# Reading a minibinder interface on a Microbulbifer metal-binding protein

The binder covers a patch of loop and helix on its target, a metal-binding protein from Microbulbifer. A loop bearing histidine, proline, leucine and cysteine leads into a helix that presents a phenylalanine and polar side chains. Every structure and binding outcome here comes from computation rather than measurement.

Target sequence: MLEGWVKRAFLSLMFAASLAGIAIAESTGNTAAMVVYKHPLCFCCNKWITHLKENDLETTSVFKVDMQGVKRKWGIPRGMEGCHTAIWHDRYVFEGHVPALHIQKFLASPPEGSVGLIVAGMPIGSPGMEDGEKFEPYNIYLLLKGGDYRLYARIEKPDET

Starting minibinder, 88 residues: GEHLSAEEIEAVMGEVLDEHMIRAKELREAGDEEEAERVREEMRAKLRALYERGRREHPEAFEKFKDAVLMYLGHNKYLQELVRSLKQ

Structure prediction before any mutation:
């Protein structure tokens, strides 16, 4: 009598745990895609989006002809703009060709007071900017609340991303 | 369509660019450079026609859009002649 109920409760717990694990992986409210604001003509942005998808970062694209409004809203410093602006859950900004590895590292342990990461411009060889053997070393900057920024990582070679 | 907004023409230009650049890349990687170049020529013709339509139908919007063309397409080695011809 009590033994039969315990077995059913145990099976329910095992089944519930499996569903919870599956639900966490597939149906959590935080599986919302990263929203990538990009100019319609930005093809290198599309290659960067592909790089994210290949690294299990899902995205949704929104075309913006006036990118300045988006960048101003998220506090992107003048002179540090990339070609696109990606917003993760309306909370963190990833400006320009930030490698998926560094996005994942940041999201796993966001530094206190951070707003996001920036790769300024379109460095040759960054994800989505590949050009044969050409490579331009570049910095990944941490953007902080209040508009300050500091070095987060330096990328010297393509295989560091 | 008969009457497209400036934004719709701009979006279609983006779609033409994406589709043809991806297709041409696939063809080049498969060793068919001749067909890849035909796809790029088709892309350039479509982009020119759409840009000229945008200039004609939406002159103020497309004067501002000209800066975006120079910025985003001017760095693409397959589009430099097209961009140069559109600057006049």
């Amino acid at each position: 009598m009590l033994e039969g109920w315990v077995k059913r409760a145990f099976l329910s717990l095992m089944f519930a745990a499996s569903l919870a694990g599956i639900a966490i992986a597939e149906s959590t409210g935080n599986t919302a895609a990263m929203v990538v604001y990009k100019h319609p003509l930005c093809f290198c942005c599309n290659k960067w989006i592909t790089h994210l998808k290949e690294n299990d970062l899902e995205t949704t694209s929104v075309f913006k002809v006036d990118m300045q409004g988006v960048k101003r809203k998220w506090g992107i410093p003048r002179g540090m703009e990339g070609c696109h602006t990606a917003i993760w859950h309306d909370r963190y900004v990833f400006e320009g060709h930030v490698p998926a590895l560094h996005i994942q590292k940041f999201l796993a342990s966001p530094p206190e007071g951070s707003v996001g990461l920036i790769v300024a411009g379109m460095p040759i060889g960054s994800p989505g900017m590949e050009d044969g053997e050409k490579f331009e070393p570049y910095n990944i900057y941490l953007l902080l609340k209040g508009g300050d920024y500091r070095l987060y990582a330096r990328i010297e070679k393509p295989d560091e991303t | 369509g008969e009457h497209l907004s400036a934004e719709e023409i701009e979006a279609v230009m983006g779609e033409v660019l994406d589709e043809h650049m991806i297709r041409a890349k696939e063809l080049r990687e498969a060793g068919d450079e001749e067909e890849a170049e035909r796809v790029r020529e088709e892309m350039r013709a479509k982009l020119r026609a759409l840009y000229e339509r945008g200039r004609r139908e939406h002159p103020e919007a497309f004067e501002k859009f000209k800066d975006a063309v120079l910025m985003y397409l001017g760095h693409n080695k397959y589009l430099q002649e097209l961009v140069r011809s559109l600057k006049q």

The binder engages through helices 1 and 3. Its Met13, Leu17, Phe65, Val69, Tyr72 and Leu73 gather around target Leu41, its Met21 and Ile22 lie against target Phe43, and its Asp18 hydrogen-bonds to target Asn46. Each step modifies the running best and is compared with it.

## Step 1: M21R

If the binder takes the substitution M21R, it is predicted to bind far less strongly. Met21, on helix 1, rests against target Phe43, and with arginine there the binder has no reliable placement. A charged group is probably a poor replacement for the flexible, nonpolar methionine beside that ring. We keep the starting design.

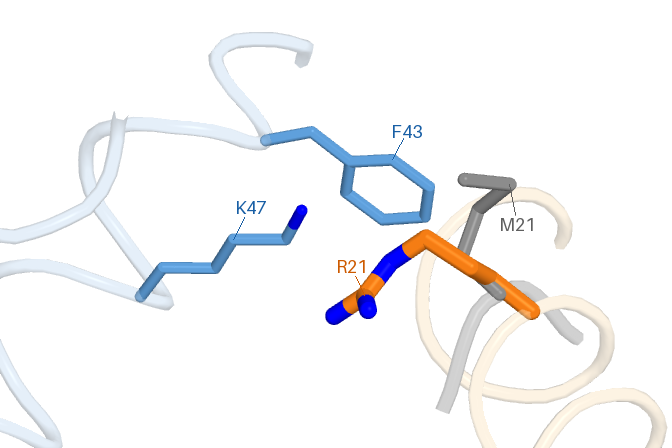
M21R beside target Phe43 and Lys47, with the old side chain gray, the new one orange and target residues blue. In every panel, a dashed line is a polar contact in that particular model; the description keeps to bonds found in a majority of the models.

## Step 2: G14Y and F65V

For the binder carrying G14Y and F65V, the computed association is strongly disfavored. Gly14 on helix 1 grazes target Pro40 and Leu41, while Phe65 on helix 3 lies against target His39 and Leu41. The variant yields no convincing complex. Tyrosine may crowd the loop, or valine may leave a gap, but the two effects cannot be separated. Neither substitution is kept.

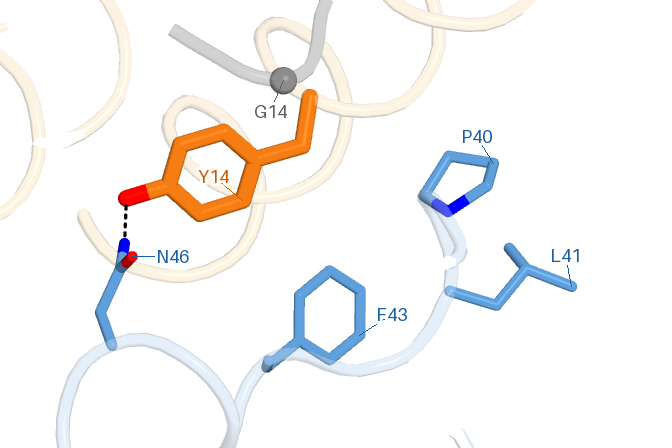
G14Y with target Pro40, Leu41, Phe43 and Asn46.

## Step 3: K25E

K25E is expected to leave the binder holding the target more tightly. Lys25, on helix 1, has no lasting partner, whereas glutamate leans on target Phe43 and forms a salt bridge with target Lys47. Reversing the charge plausibly turns repulsion into attraction, outweighing the loss of packing between binder Ala68 and target His39. This becomes the running best.

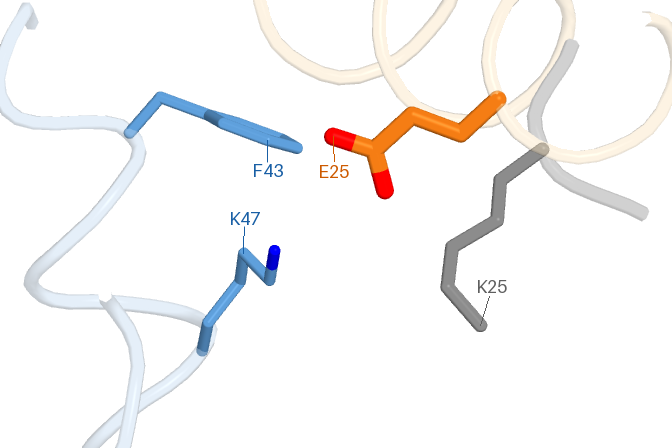
K25E with target Phe43 and Lys47.

## Step 4: K77R

K77R makes the design bind about the same in the prediction. At this binder loop position, lysine and arginine both form a salt bridge with target Asp131, so either positive group seems to serve. Lys77 stays.

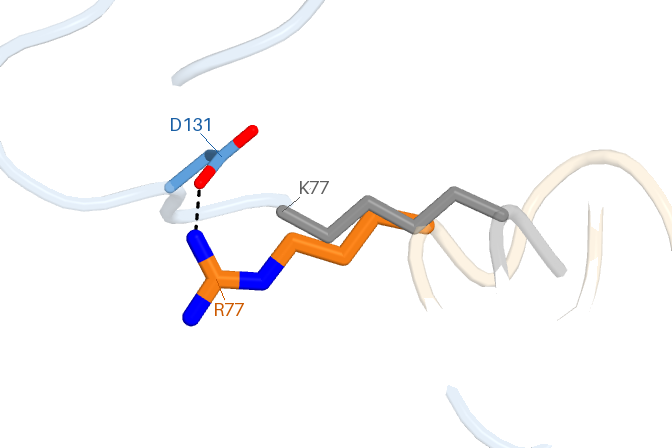
K77R with target Asp131.

## Step 5: Y72F

The computed verdict on Y72F is reduced binding. On helix 3, phenylalanine keeps the tyrosine's contacts with target His39, Leu41 and Cys42. Elsewhere, binder Asp18 gains packing against target Asn46, and binder Glu25 comes off target Phe43. The missing hydroxyl presumably matters, although the local contacts do not show why. Tyr72 is retained.

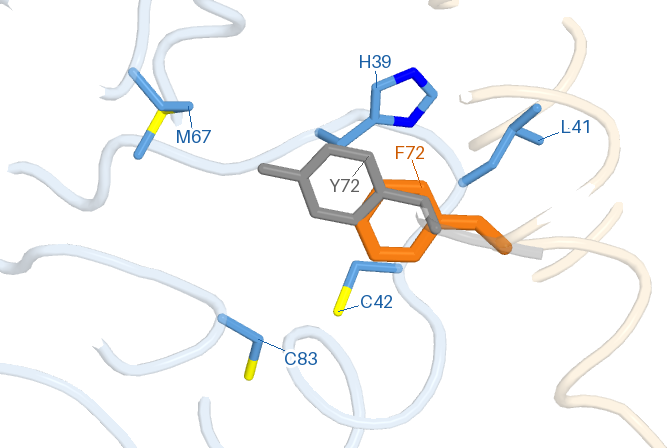
Y72F among target His39, Leu41, Cys42, Met67 and Cys83.

## Step 6: Y72A

If we make Y72A instead, the binder is predicted to bind less strongly. Alanine still reaches target His39 but gives up Leu41 and Cys42. The binder moves, and its Glu10 meets target Lys64. A methyl group is probably too small to span the loop as the ring does, and the substitution is dropped.

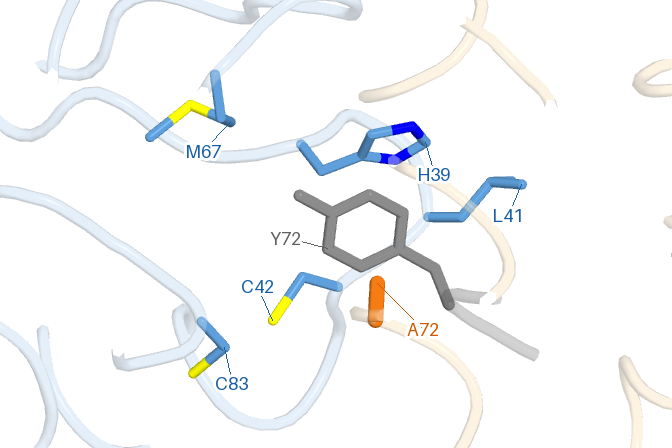
Y72A among target His39, Leu41, Cys42, Met67 and Cys83.

## Step 7: M13Y

With M13Y, the modelled association is heavily disfavored relative to the running best. Met13 on helix 1 only brushes target Leu41 in the current design, yet the tyrosine variant finds no dependable binding mode. Light contact need not mean spare room: a rigid ring may clash with the target or disturb the binder's own packing. Met13 stays.

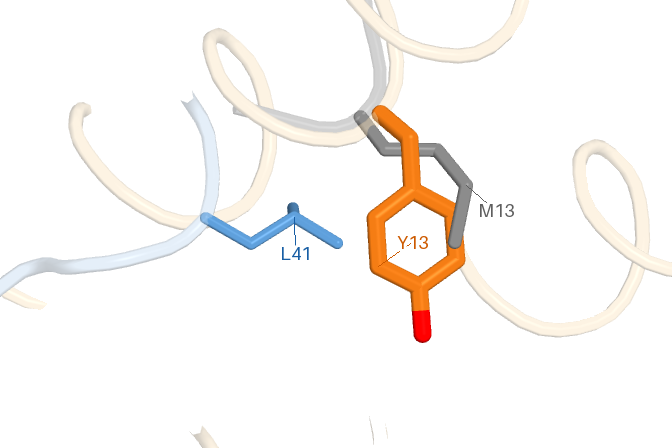
M13Y near target Leu41, with the variant laid onto the earlier design's pose.

## Step 8: M21Q

M21Q is expected to leave the binder less tightly bound. Glutamine still touches target Phe43, but the binder repositions and its Glu25 loses that ring. Since glutamine is about as long as methionine, polarity is the likelier problem. The running best is unchanged.

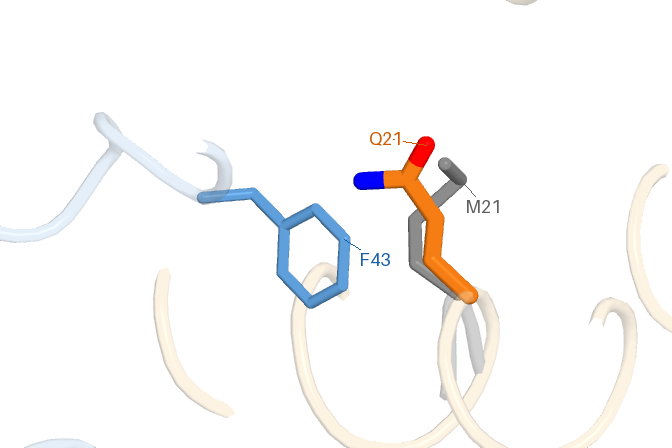
M21Q beside target Phe43, with the old binder laid onto the new pose.

## Step 9: M21W

M21W makes the design a worse binder in the prediction. Tryptophan also contacts target Phe43, and again the binder shifts and its Glu25 leaves the ring. Hydrophobic character alone seems insufficient, and the bulky indole probably cannot adapt as methionine does. We keep Met21.

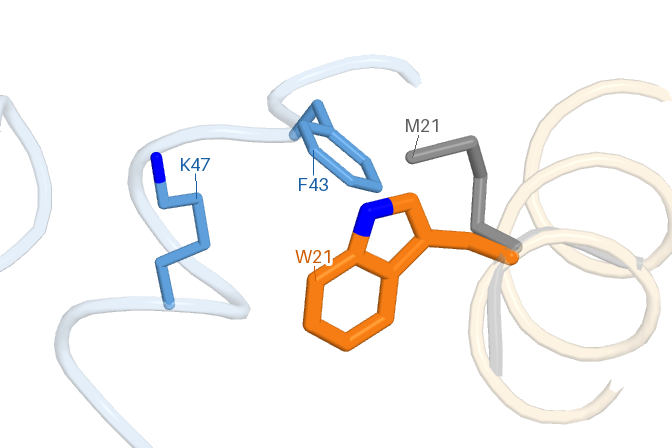
M21W beside target Phe43 and Lys47, with the old binder laid onto the new pose.

## Step 10: A11L

For A11L, the predicted verdict is improved binding. Ala11, on helix 1, scarcely reaches target Pro40, whereas leucine settles against it. The longer side chain probably buries more of the proline's nonpolar ring. A11L joins K25E in the running best.

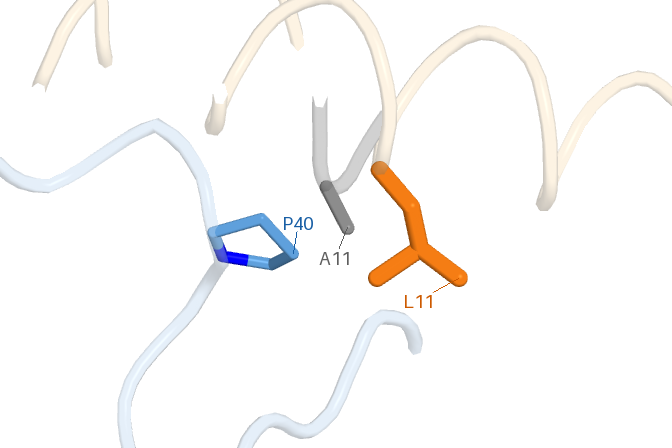
A11L with target Pro40.

## Step 11: A68Y and Y72F

If A68Y and Y72F are made together, the binder is predicted to bind much less strongly. On helix 3, Ala68 skims target His39, while the new tyrosine packs against target Gln68 and hydrogen-bonds to it. Binder Phe72 keeps target His39, Leu41 and Cys42 and adds Cys83. The pose changes, and binder Met13 closes on target Leu41.

These added contacts do not explain the decline. Y72F was unfavorable alone on an earlier design, but A68Y has no separate test, so we cannot apportion the loss. Both are discarded.

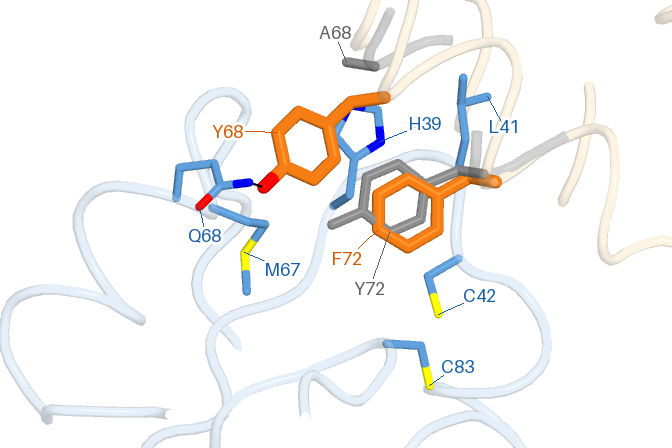
A68Y and Y72F with target His39, Leu41, Cys42, Met67, Gln68 and Cys83, the old binder laid onto the new pose.

## Step 12: L11V

For the binder carrying L11V, association is computed to be disfavored. Leucine lies against target Pro40, while valine touches target Phe63 instead. The shorter, beta-branched side chain may cover the proline less well, and it is generally less comfortable in a helix. Leu11 stays in the running best.

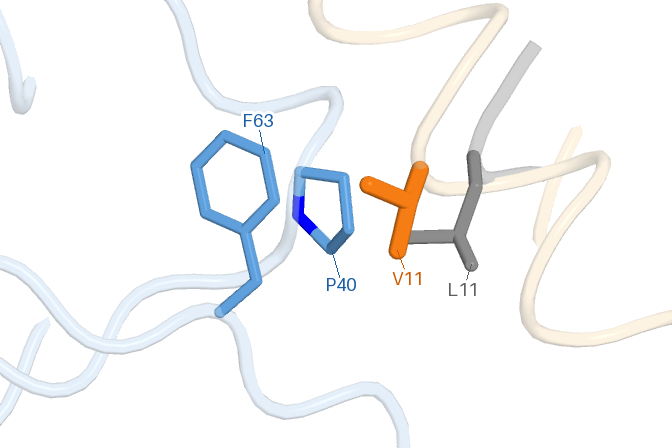
L11V with target Pro40 and Phe63.

## Step 13: M21Q with Leu11 present

On this background, M21Q is expected to loosen binding. Glutamine keeps the contact with target Phe43, but the binder is displaced, bringing its Glu8 and Val12 against target Phe10 and its Glu15 against target Ala9. These contacts apparently do not compensate for a polar amide beside Phe43. The substitution is not carried forward.

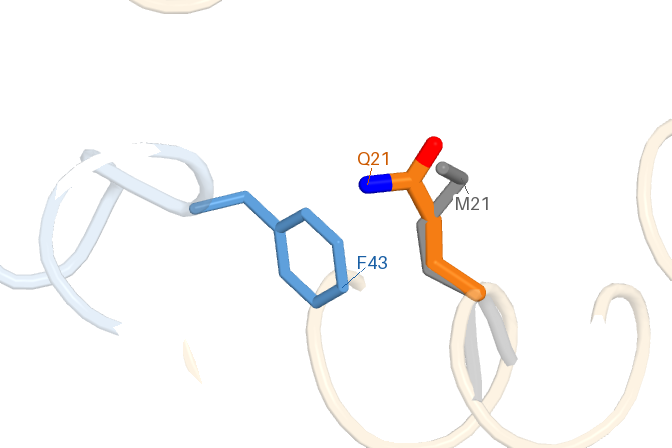
M21Q beside target Phe43, with the old binder superposed on the new pose.

## Step 14: Y72K

Y72K makes the design bind far worse in the model. Tyrosine spans target His39, Leu41 and Cys42, and with lysine no trustworthy arrangement emerges. Lysine both removes the flat ring and brings a charge to a largely uncharged patch, which may explain the size of the loss. Tyr72 remains.

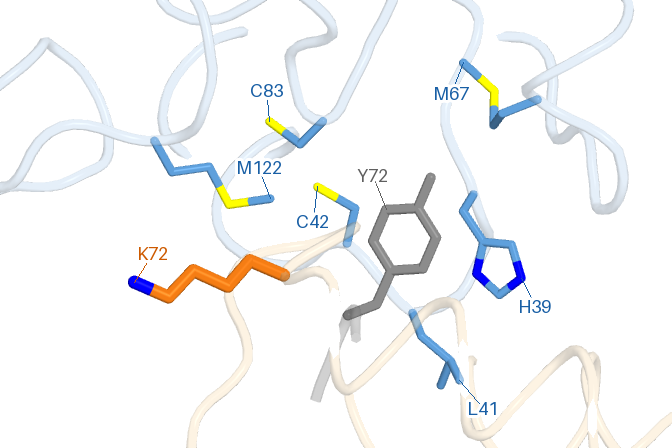
Y72K among target His39, Leu41, Cys42, Met67, Cys83 and Met122, with the variant laid onto the earlier design's pose.

## Step 15: M21W with Leu11 present

The modelled verdict on M21W here is reduced binding. Tryptophan meets target Phe43 as methionine does, this time without a notable shift, so the contacts offer no explanation. A poorer fit of the large ring remains plausible. Met21 is kept.

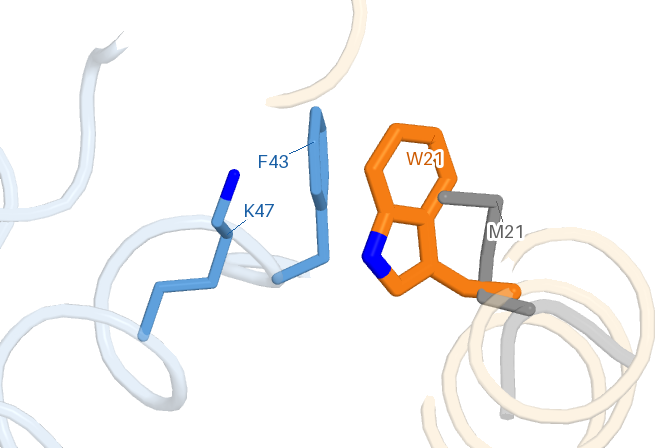
M21W with target Phe43 and Lys47.

## Step 16: E10I and L11A

If the binder takes E10I and L11A together, it is predicted to bind more strongly. On helix 1, Glu10 hydrogen-bonds to target His39 and touches target Val65. Isoleucine gives up that bond and lies against both Pro40 and Val65 of the target, while Ala11 retains only a glancing contact with Pro40. Elsewhere, binder Met13 gains target Leu41, binder Phe65 gains target Val65, and binder Tyr72 hydrogen-bonds to the backbone of target Cys83.

Position 10 seems to take over the job of covering the proline. The variant differs from the step 3 design only by E10I and outranks that design's successor, which points to isoleucine as the useful change. Both substitutions are kept.

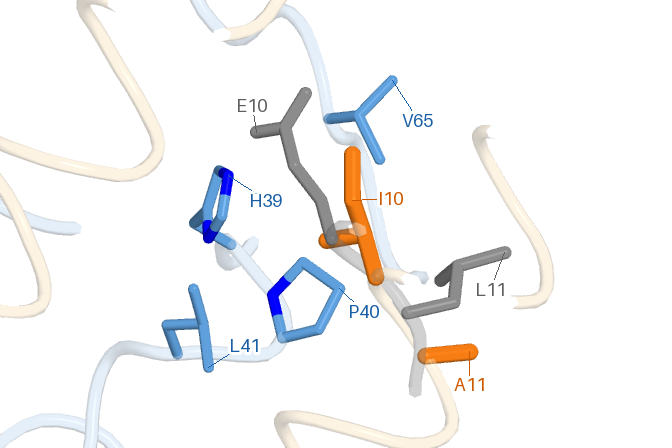
E10I and L11A with target His39, Pro40, Leu41 and Val65.

## What this target wants from a binder

The step 16 design is the best overall, with far better predicted binding than the start. It differs from the start by E10I and K25E.

Final sequence: GEHLSAEEIIAVMGEVLDEHMIRAEELREAGDEEEAERVREEMRAKLRALYERGRREHPEAFEKFKDAVLMYLGHNKYLQELVRSLKQ

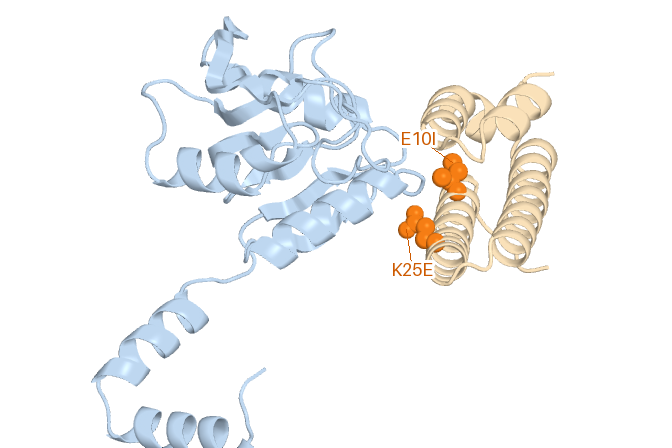
The whole final complex, with the target pale blue, the binder pale orange and side chains that differ from the start as orange spheres.

The predictions favor nonpolar cover over the target's loop. Binder Met13, Leu17, Val69 and Leu73 surround target Leu41, and a sizeable aliphatic side chain, Ile10 or alternatively Leu11, covers target Pro40. At binder position 72, tyrosine outperforms phenylalanine, alanine and lysine, probably because it offers both a ring for the loop and a hydroxyl that can reach the backbone of target Cys83.

Against target Phe43, the predictions favor flexible, nonpolar Met21 over the charged, polar and bulky replacements tried, with binder Ile22 alongside. Glutamate is preferred to lysine at binder position 25, although in the final complex its steady contact is with target Phe43 rather than Lys47. Binder Asp18 pairs with target Asn46, binder His75 rests on target Met122, and either lysine or arginine at binder position 77 suits target Asp131.

The predictions also argue against tyrosine at binder position 13, valine in place of Leu11, and the pairs G14Y with F65V and A68Y with Y72F. Extra contacts gained by displacing the binder deserve suspicion, since every variant with a shifted pose here is predicted to bind worse.